# Mutations in a nanobody against a putative pterin-4-alpha-carbinolamine dehydratase

The nanobody covers a stretch of helix and neighbouring loops on its target, a putative bacterial pterin-4-alpha-carbinolamine dehydratase. All structures and outcomes here are computed, not measured, and may not reflect real binding.

Target sequence: MASELAQKECIPCKGGVPPLKGKELSILLEKLGNGWKVIDEHHLEKEYTFPNFRQALDFTIRAGELAEAQFHHPDIYLAWGKVKLTIWTHKINGLTESDFVWAAKADQEREKL

Starting nanobody: ELQLVESGGGLVQAGGSLTVSCAASGDTSNLGPMGWSRQAPGKERELVAEISRGRFIKYADTVKGRFTISRDNAKNTLYLQMNSLKPEDTAMYYCAAKTYIERDEYERHWGQGTQVTVSG

Modelled complex:
């Protein structure tokens, strides 16, 4: 489940490995749940909402620091009361298990706010 | 080149406390998470604790509640406060640091280690 993913660590991708597709993506997405979407079998995306800009900014900072701790970095879109996270493994231009691990950890960081 | 230098190791009695530190110097521009691993004689090296620049912290189960990792990002110095020490904590303690190579990739660096010996 999502907590199982969050217990893992993001693993650096050295390339030469095909991106996850099809059934593998579906299985990981089901484990992750929690409103994440897989787009074009290429990236994960989730939008979080907040009452104001300060709370969105605080979450943005936590997501950024998570990226630094895991050496796995999303695109972060910040606006009033909204943060959209987009993540994929750039080395292979697609999805790996580490993207799902990162997403699960991001949800845990959201719950701590 | 990044260099890691540990200090503060020594002999301490069971139940006692000790702080070890690690100074990072040289090329610190890509310095990310830092941590401590230890190796007892006849055993494999094991992670003790790791802390990111944003203070995401991980501890080995065997040290939770007894050890506290911290870092001073301005001085690039890492600390491990070890309390309630047990003979089983006797080991060479190695400072480790991760540095960026490129997006989402790192290289791990090690210090030479500092010996902690817990007697009694």
């Amino acid at each position: 489940m999502a907590s199982e993913l969050a217990q893992k660590e993001c693993i650096p991708c050295k390339g030469g490995v095909p991106p996850l597709k099809g059934k593998e993506l579906s299985i990981l997405l089901e484990k992750l749940g929690n409103g994440w979407k897989v787009i074009d079998e290429h990236h994960l995306e989730k939008e979080y909402t907040f009452p104001n800009f300060r709370q969105a900014l605080d979450f943005t900072i936590r997501a950024g620091e998570l990226a630094e701790a895991q050496f796995h970095h999303p695109d972060i879109y910040l606006a009033w009361g909204k943060v959209k996270l987009t993540i994929w493994t750039h080395k292979i231009n697609g999805l790996t298990e580490s993207d799902f691990v990162w997403a699960a950890k991001a949800d845990q960081e959201r719950e701590k706010l | 080149e990044l260099q890691l230098v540990e200090s503060g190791g020594g002999l301490v009695q069971a139940g006692g406390s000790l702080t070890v530190s690690c100074a990072a110097s040289g090329d610190t521009s890509n310095l990310g998470p830092m941590g401590w691993s230890r190796q007892a004689p006849g055993k494999e090296r094991e992670l003790v604790a790791e802390i990111s620049r944003g203070r995401f912290i991980k501890y080995a189960d065997t040290v939770k509640g007894r050890f506290t990792i911290s870092r001073d990002n301005a001085k690039n110095t890492l600390y491990l406060q070890m309390n309630s020490l047990k003979p089983e904590d006797t080991a060479m303690y190695y400072c480790a640091a991760k540095t960026y190579i490129e997006r989402d990739e790192y290289e791990r660096h090690w210090g030479q280690g500092t010996q902690v010996t817990v007697s009694g």

Numbering is sequential along each chain, with no antibody scheme. Initially, the binder's first two complementarity-determining loops, CDR1 and CDR2, meet the helix around target Ala69, while CDR3 spreads over target Phe71, His73, His90 and Lys91. Each step mutates the best design so far and is compared with it.

## CDR3 and the helix-facing loops

Step 1 changes glutamate 107 to threonine, which essentially leaves predicted binding as it was. Neither side chain makes a lasting contact with the target from this CDR3 position, and the starting design stays.

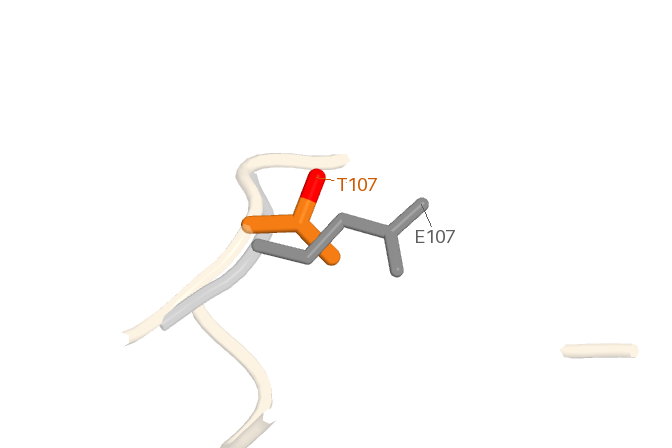
Glutamate 107 to threonine, with the old side chain gray and the new one orange; target residues, otherwise blue, are too distant to appear. Each close-up shows one of several predicted models, with close polar atoms joined by dashes; only those that persist from model to model count as bonds in the text.

In step 2, serine 52 to phenylalanine with aspartate 104 to glutamine is likely neutral for modelled binding. In CDR2, Phe52 extends serine's contact with target Ala69 to Glu65 and Glu68. In CDR3, Gln104 trades hydrogen bonds with target His73 for bonds to the backbone of target Trp88 and His90. Gains and losses may cancel, and neither mutation is kept.

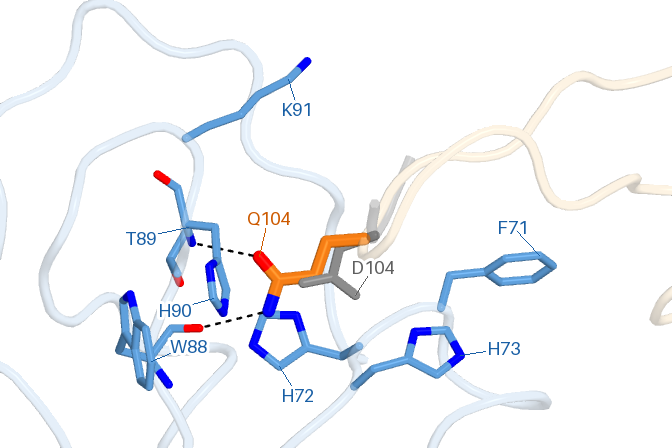
Aspartate 104 to glutamine, beside target His72, His73, Trp88 and His90.

With glutamate 105 to tyrosine and tyrosine 106 to leucine, step 3 ends up a far weaker binder in the prediction. Binder Glu105 normally forms a salt bridge with target Lys91, and binder Tyr106 rests against target Pro12 and Phe71. The variant cannot be placed reliably, so lost charge pairing and aromatic packing are only possible causes.

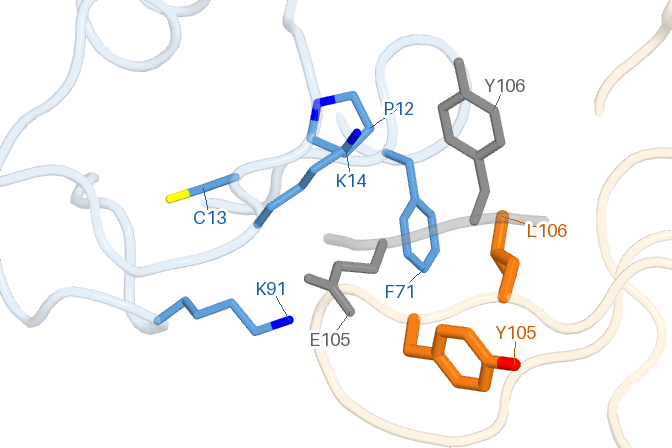
Glutamate 105 to tyrosine and tyrosine 106 to leucine, near target Pro12, Phe71 and Lys91.

Step 4 models proline 33 to leucine with glutamate 102 to glycine, and the pair appears to enhance binding. In CDR1, Leu33 touches target Ala69 and Phe71, as proline does, while Gly102 gives up a salt bridge from CDR3 to target Lys91. Leucine may fit the nonpolar patch better, or glycine may relax its loop. Both mutations are carried forward.

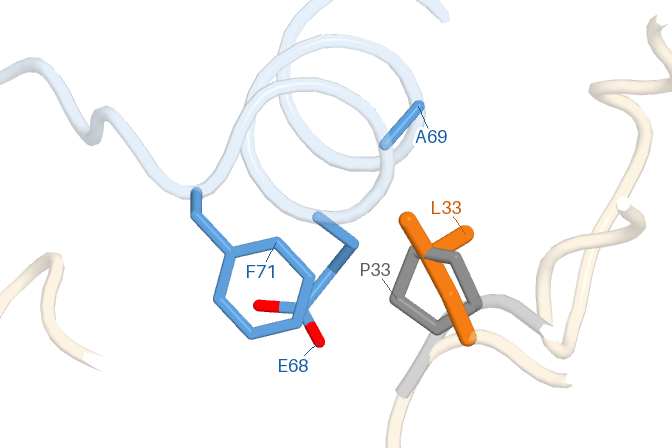
Proline 33 to leucine, beside target Glu68, Ala69 and Phe71.

In step 5, the effect of isoleucine 57 to alanine is to boost predicted binding. Neither residue holds a contact with the target, so the benefit seems indirect. Binder Ser52 gains a hydrogen bond to target Glu65, and binder Arg55 leaves both that glutamate and the like-charged target Arg62, suggesting that CDR2 settles more comfortably. Ala57 is kept.

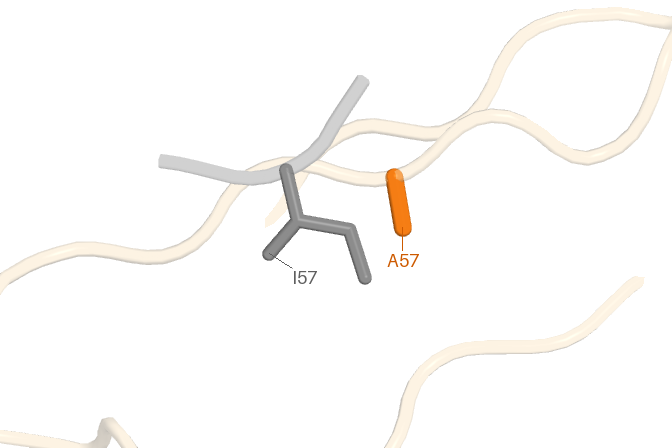
Isoleucine 57 to alanine, with no target residue near enough to draw.

## CDR2 and the CDR3 contacts around the target histidines

Step 6, glycine 54 to tyrosine with arginine 103 to histidine, is expected to be highly detrimental to binding. Binder position 54 only grazes target Glu65 either way. Binder His103 retains arginine's contacts with target His90, but loses the salt bridge to target Asp75 and the hydrogen bond to the target His73 backbone. A shorter, largely neutral side chain could explain this loss, although replacing glycine may also strain CDR2.

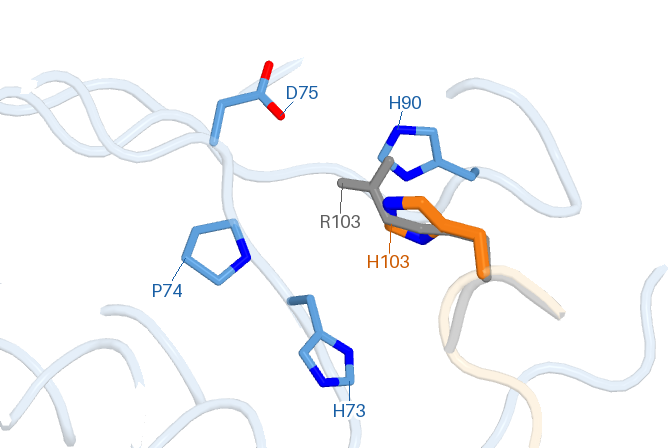
Arginine 103 to histidine, beside target His73, Asp75 and His90.

After phenylalanine 56 to leucine and aspartate 104 to serine in step 7, the nanobody is predicted to bind far more weakly. Beforehand, binder Phe56 lies against target Ile61 and Glu65, while binder Asp104 touches target His72 and hydrogen-bonds to the side chain and backbone of target His73. The smaller replacements may fall short of these partners, but no dependable complex emerges to show it.

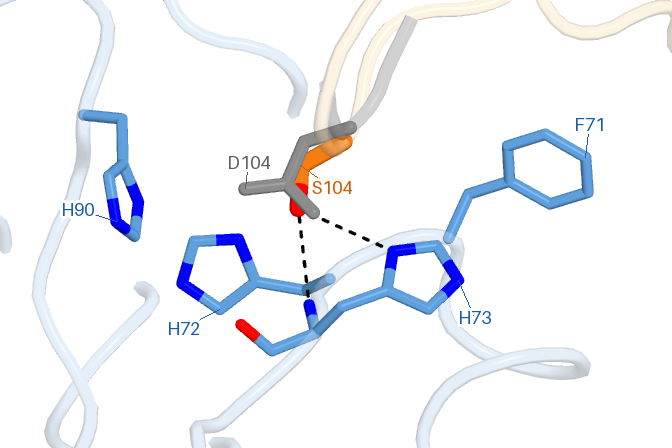
Aspartate 104 to serine, near target Phe71, His72, His73 and His90.

The mutation modelled in step 8 is glutamate 107 to tyrosine, and it appears to impair binding severely. The glutamate has no stable target partner and the variant's placement is uncertain, so contacts do not explain the result. Since threonine is tolerated in step 1, the bulky ring is a likelier cause than the lost charge.

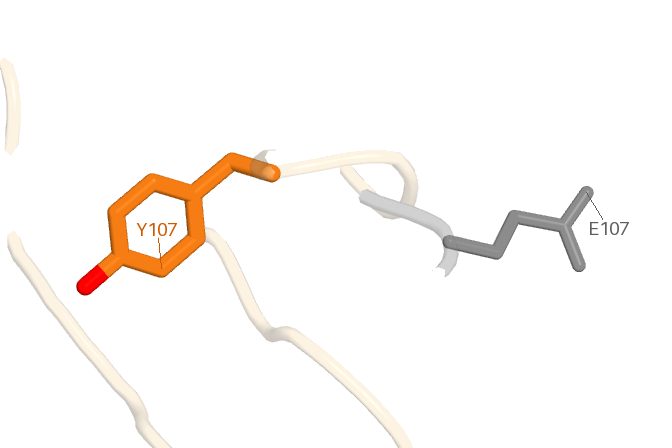
Glutamate 107 to tyrosine, overlaid on the earlier design's pose, with no target residue close enough to show.

Step 9 combines tyrosine 100 to isoleucine with aspartate 104 to asparagine, which sharply reduces predicted binding. Binder Tyr100 lies against target Glu68 and Phe71 and hydrogen-bonds to that glutamate. Isoleucine has neither its ring nor its hydroxyl, and asparagine keeps aspartate's shape without its charge. Either loss could matter, and the variant's own contacts remain unresolved.

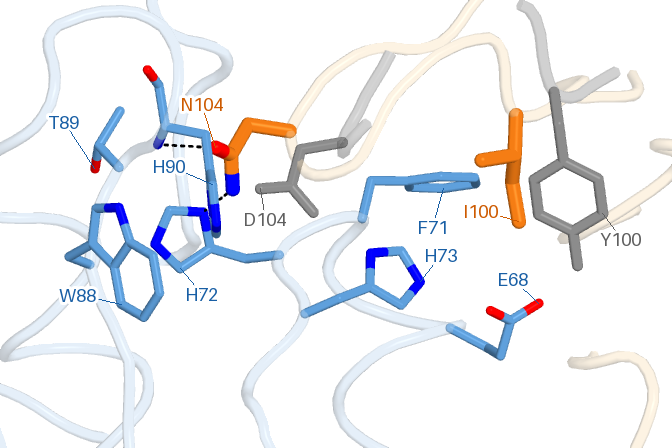
Tyrosine 100 to isoleucine and aspartate 104 to asparagine, near target Glu68, Phe71, His72 and His73.

In step 10, lysine 98 to leucine with aspartate 104 to histidine is likely very harmful to modelled binding. Binder Lys98 leans on target Phe71, presumably through its long hydrocarbon stem. Branched leucine may fit less well, and histidine may crowd aspartate's site at target His73, though no trustworthy arrangement is available to confirm either idea.

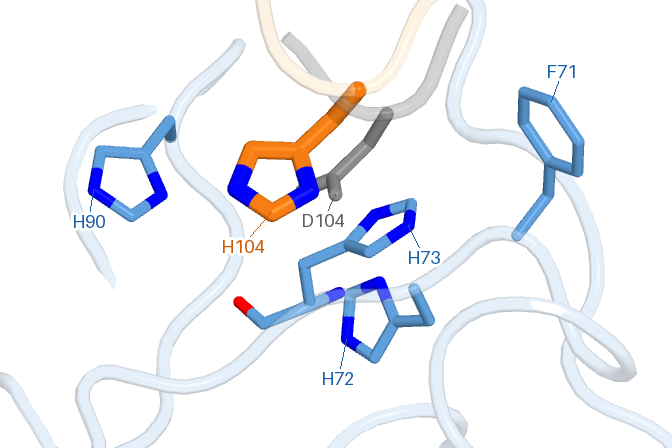
Aspartate 104 to histidine, overlaid on the earlier design's pose, beside target His72, His73 and His90.

Given aspartate 104 to glutamine alone, in step 11, the design becomes a weaker predicted binder. The longer side chain still touches target His72, but again exchanges target His73 for the backbone of Trp88 and His90. Binder Arg103 also loses its bond to the target His73 backbone. This suggests that binder Phe52 offsets a cost in step 2, although the backgrounds differ.

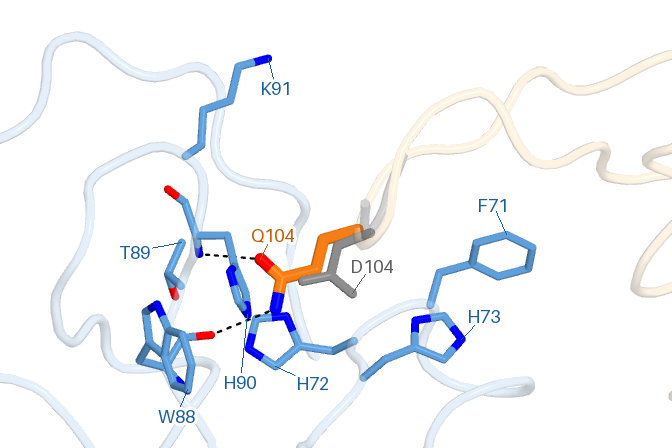
Aspartate 104 to glutamine, among target His72, His73, Trp88 and His90.

Step 12 models arginine 103 to threonine, which appears to impair binding. Threonine stays against target His90 but lacks arginine's hydrogen bonds and its salt bridge to target Asp75. Binder Asp104 picks up a hydrogen bond to target His90, which may soften the loss.

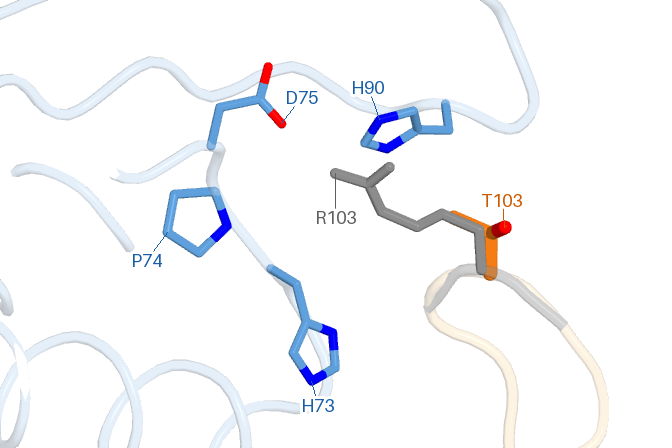
Arginine 103 to threonine, near target His73, Asp75 and His90.

What lysine 98 to leucine and aspartate 104 to lysine do in step 13 is greatly reduce predicted binding. The original residues contact target Phe71 and target His72 and His73, respectively, whereas the variant finds no convincing position. A charge reversal next to binder Arg103 is plausibly disruptive, but binder Leu98, shared with step 10, may also contribute.

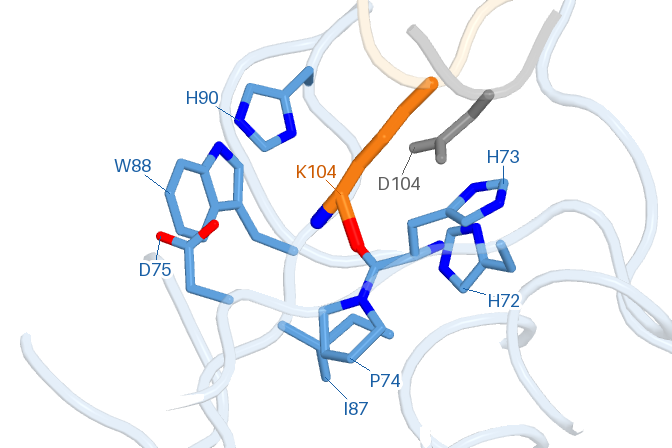
Aspartate 104 to lysine, among target His72, His73, Asp75 and His90.

Arginine 103 to asparagine, in step 14, is expected to be strongly detrimental to binding. Like threonine, asparagine keeps only the packing against target His90. A small polar group apparently cannot replace the long, positive side chain that reaches target Asp75 and the His73 backbone.

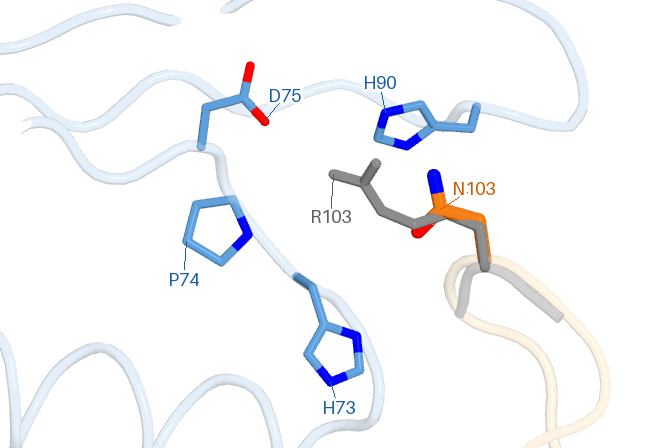
Arginine 103 to asparagine, beside target His73, Pro74, Asp75 and His90.

## The target helix and the loop at Phe71

With glycine 54 to proline and tyrosine 106 to alanine, step 15 yields a far weaker predicted binder. Alanine removes the ring that meets target Phe71, while proline restricts the CDR2 backbone where glycine brushes target Glu65. The bound arrangement is too uncertain to separate these effects.

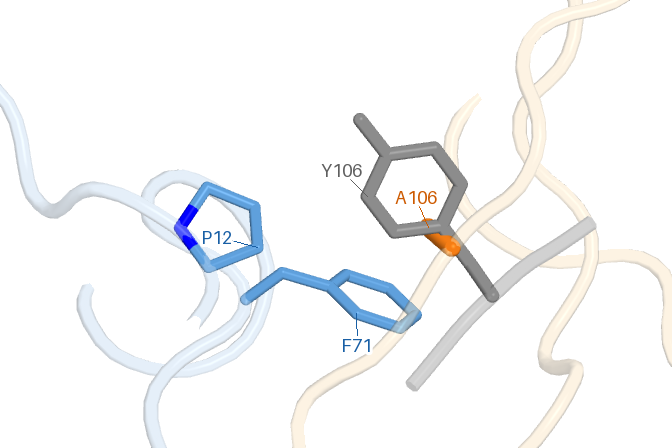
Tyrosine 106 to alanine, near target Pro12 and Phe71.

Modelled in step 16 are leucine 33 to proline, a reversion, and tyrosine 106 to alanine, which together appear to impair binding. Both smaller residues still reach target Phe71, but binder position 33 loses target Ala69. The drop is milder than in step 15, suggesting that binder Pro54 adds to the damage there.

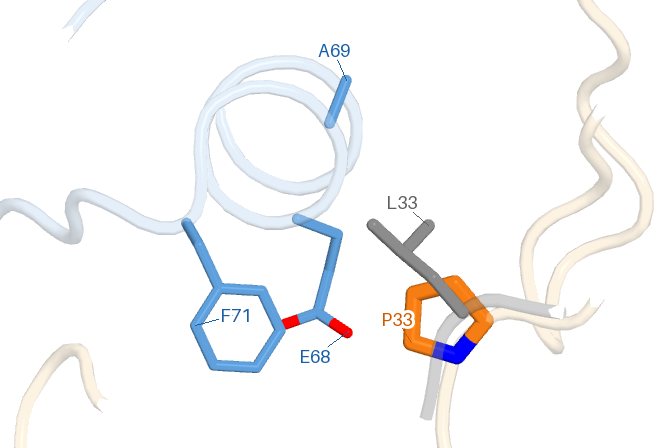
Leucine 33 to proline, beside target Glu68, Ala69 and Phe71.

Step 17 pairs serine 52 to threonine with arginine 55 to glycine, and the effect is to boost predicted binding. Binder Thr52 keeps the hydrogen bond to target Glu65 and adds packing against target Glu68 and Ala69, plausibly through its extra methyl group. Binder position 55 has no persistent contact before or after. Elsewhere, binder Lys58 regains a salt bridge with target Glu9, and binder Tyr106 again meets target Pro12. Both mutations are carried forward.

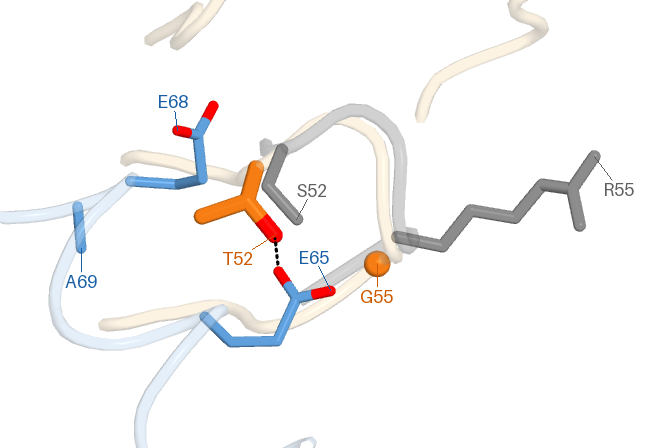
Serine 52 to threonine and arginine 55 to glycine, near target Glu65, Glu68 and Ala69.

In step 18, leucine 33 to asparagine with aspartate 104 to isoleucine is likely very detrimental to modelled binding. A polar amide replaces the nonpolar contact with target Ala69, and isoleucine's side chain cannot hydrogen-bond to target His73. Either mismatch could be responsible, but the variant has no reliable placement.

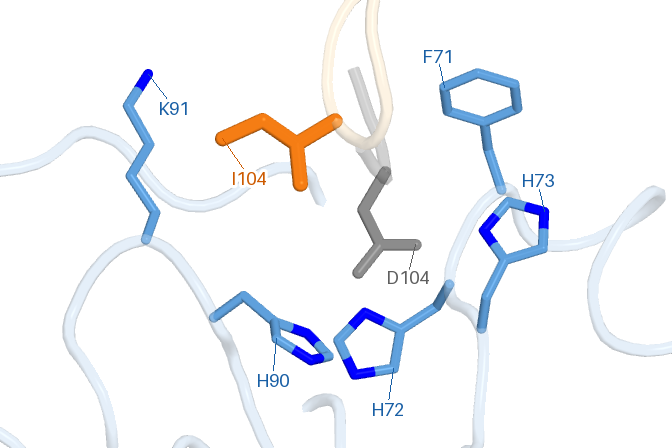
Aspartate 104 to isoleucine, near target Phe71, His72, His73 and His90.

## The interface as a whole

The best design overall comes from step 17 and carries proline 33 to leucine, serine 52 to threonine, arginine 55 to glycine, isoleucine 57 to alanine and glutamate 102 to glycine. It is predicted to bind far better than the start, with moderate confidence in its interface.

Final nanobody: ELQLVESGGGLVQAGGSLTVSCAASGDTSNLGLMGWSRQAPGKERELVAEITRGGFAKYADTVKGRFTISRDNAKNTLYLQMNSLKPEDTAMYYCAAKTYIGRDEYERHWGQGTQVTVSG

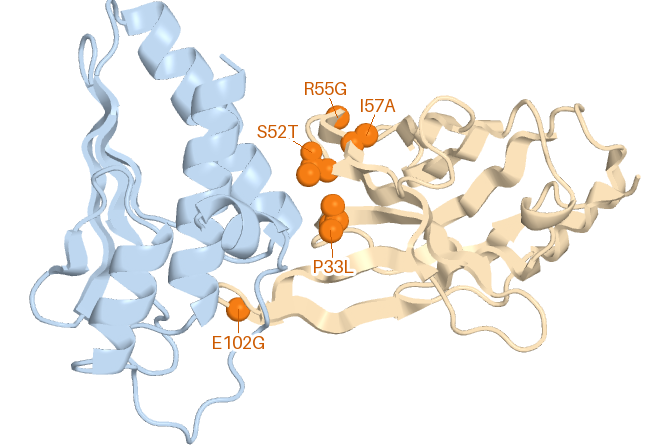
The final complex, with the target pale blue, the binder pale orange and side chains that differ from the start as orange spheres.

The predictions favor a CDR3 anchored by a long, positive Arg103, which reaches target Asp75, His73 and His90, and a short, acidic Asp104, which bonds to target His73. Single mutations support both. Binder Lys98, Tyr100 and Tyr106 around target Phe71, binder Phe56 on the helix and binder Glu105 opposite target Lys91 also seem worth keeping, though that evidence comes from paired mutations.

Along the target helix, the favored binder has nonpolar Leu33, hydroxyl-bearing Thr52 and small residues at 54, 55 and 57, with only the benefit of Ala57 isolated. The predictions argue against shortening and neutralizing binder Arg103, replacing binder Asp104, removing the aromatic rings around target Phe71, or placing tyrosine at binder position 107.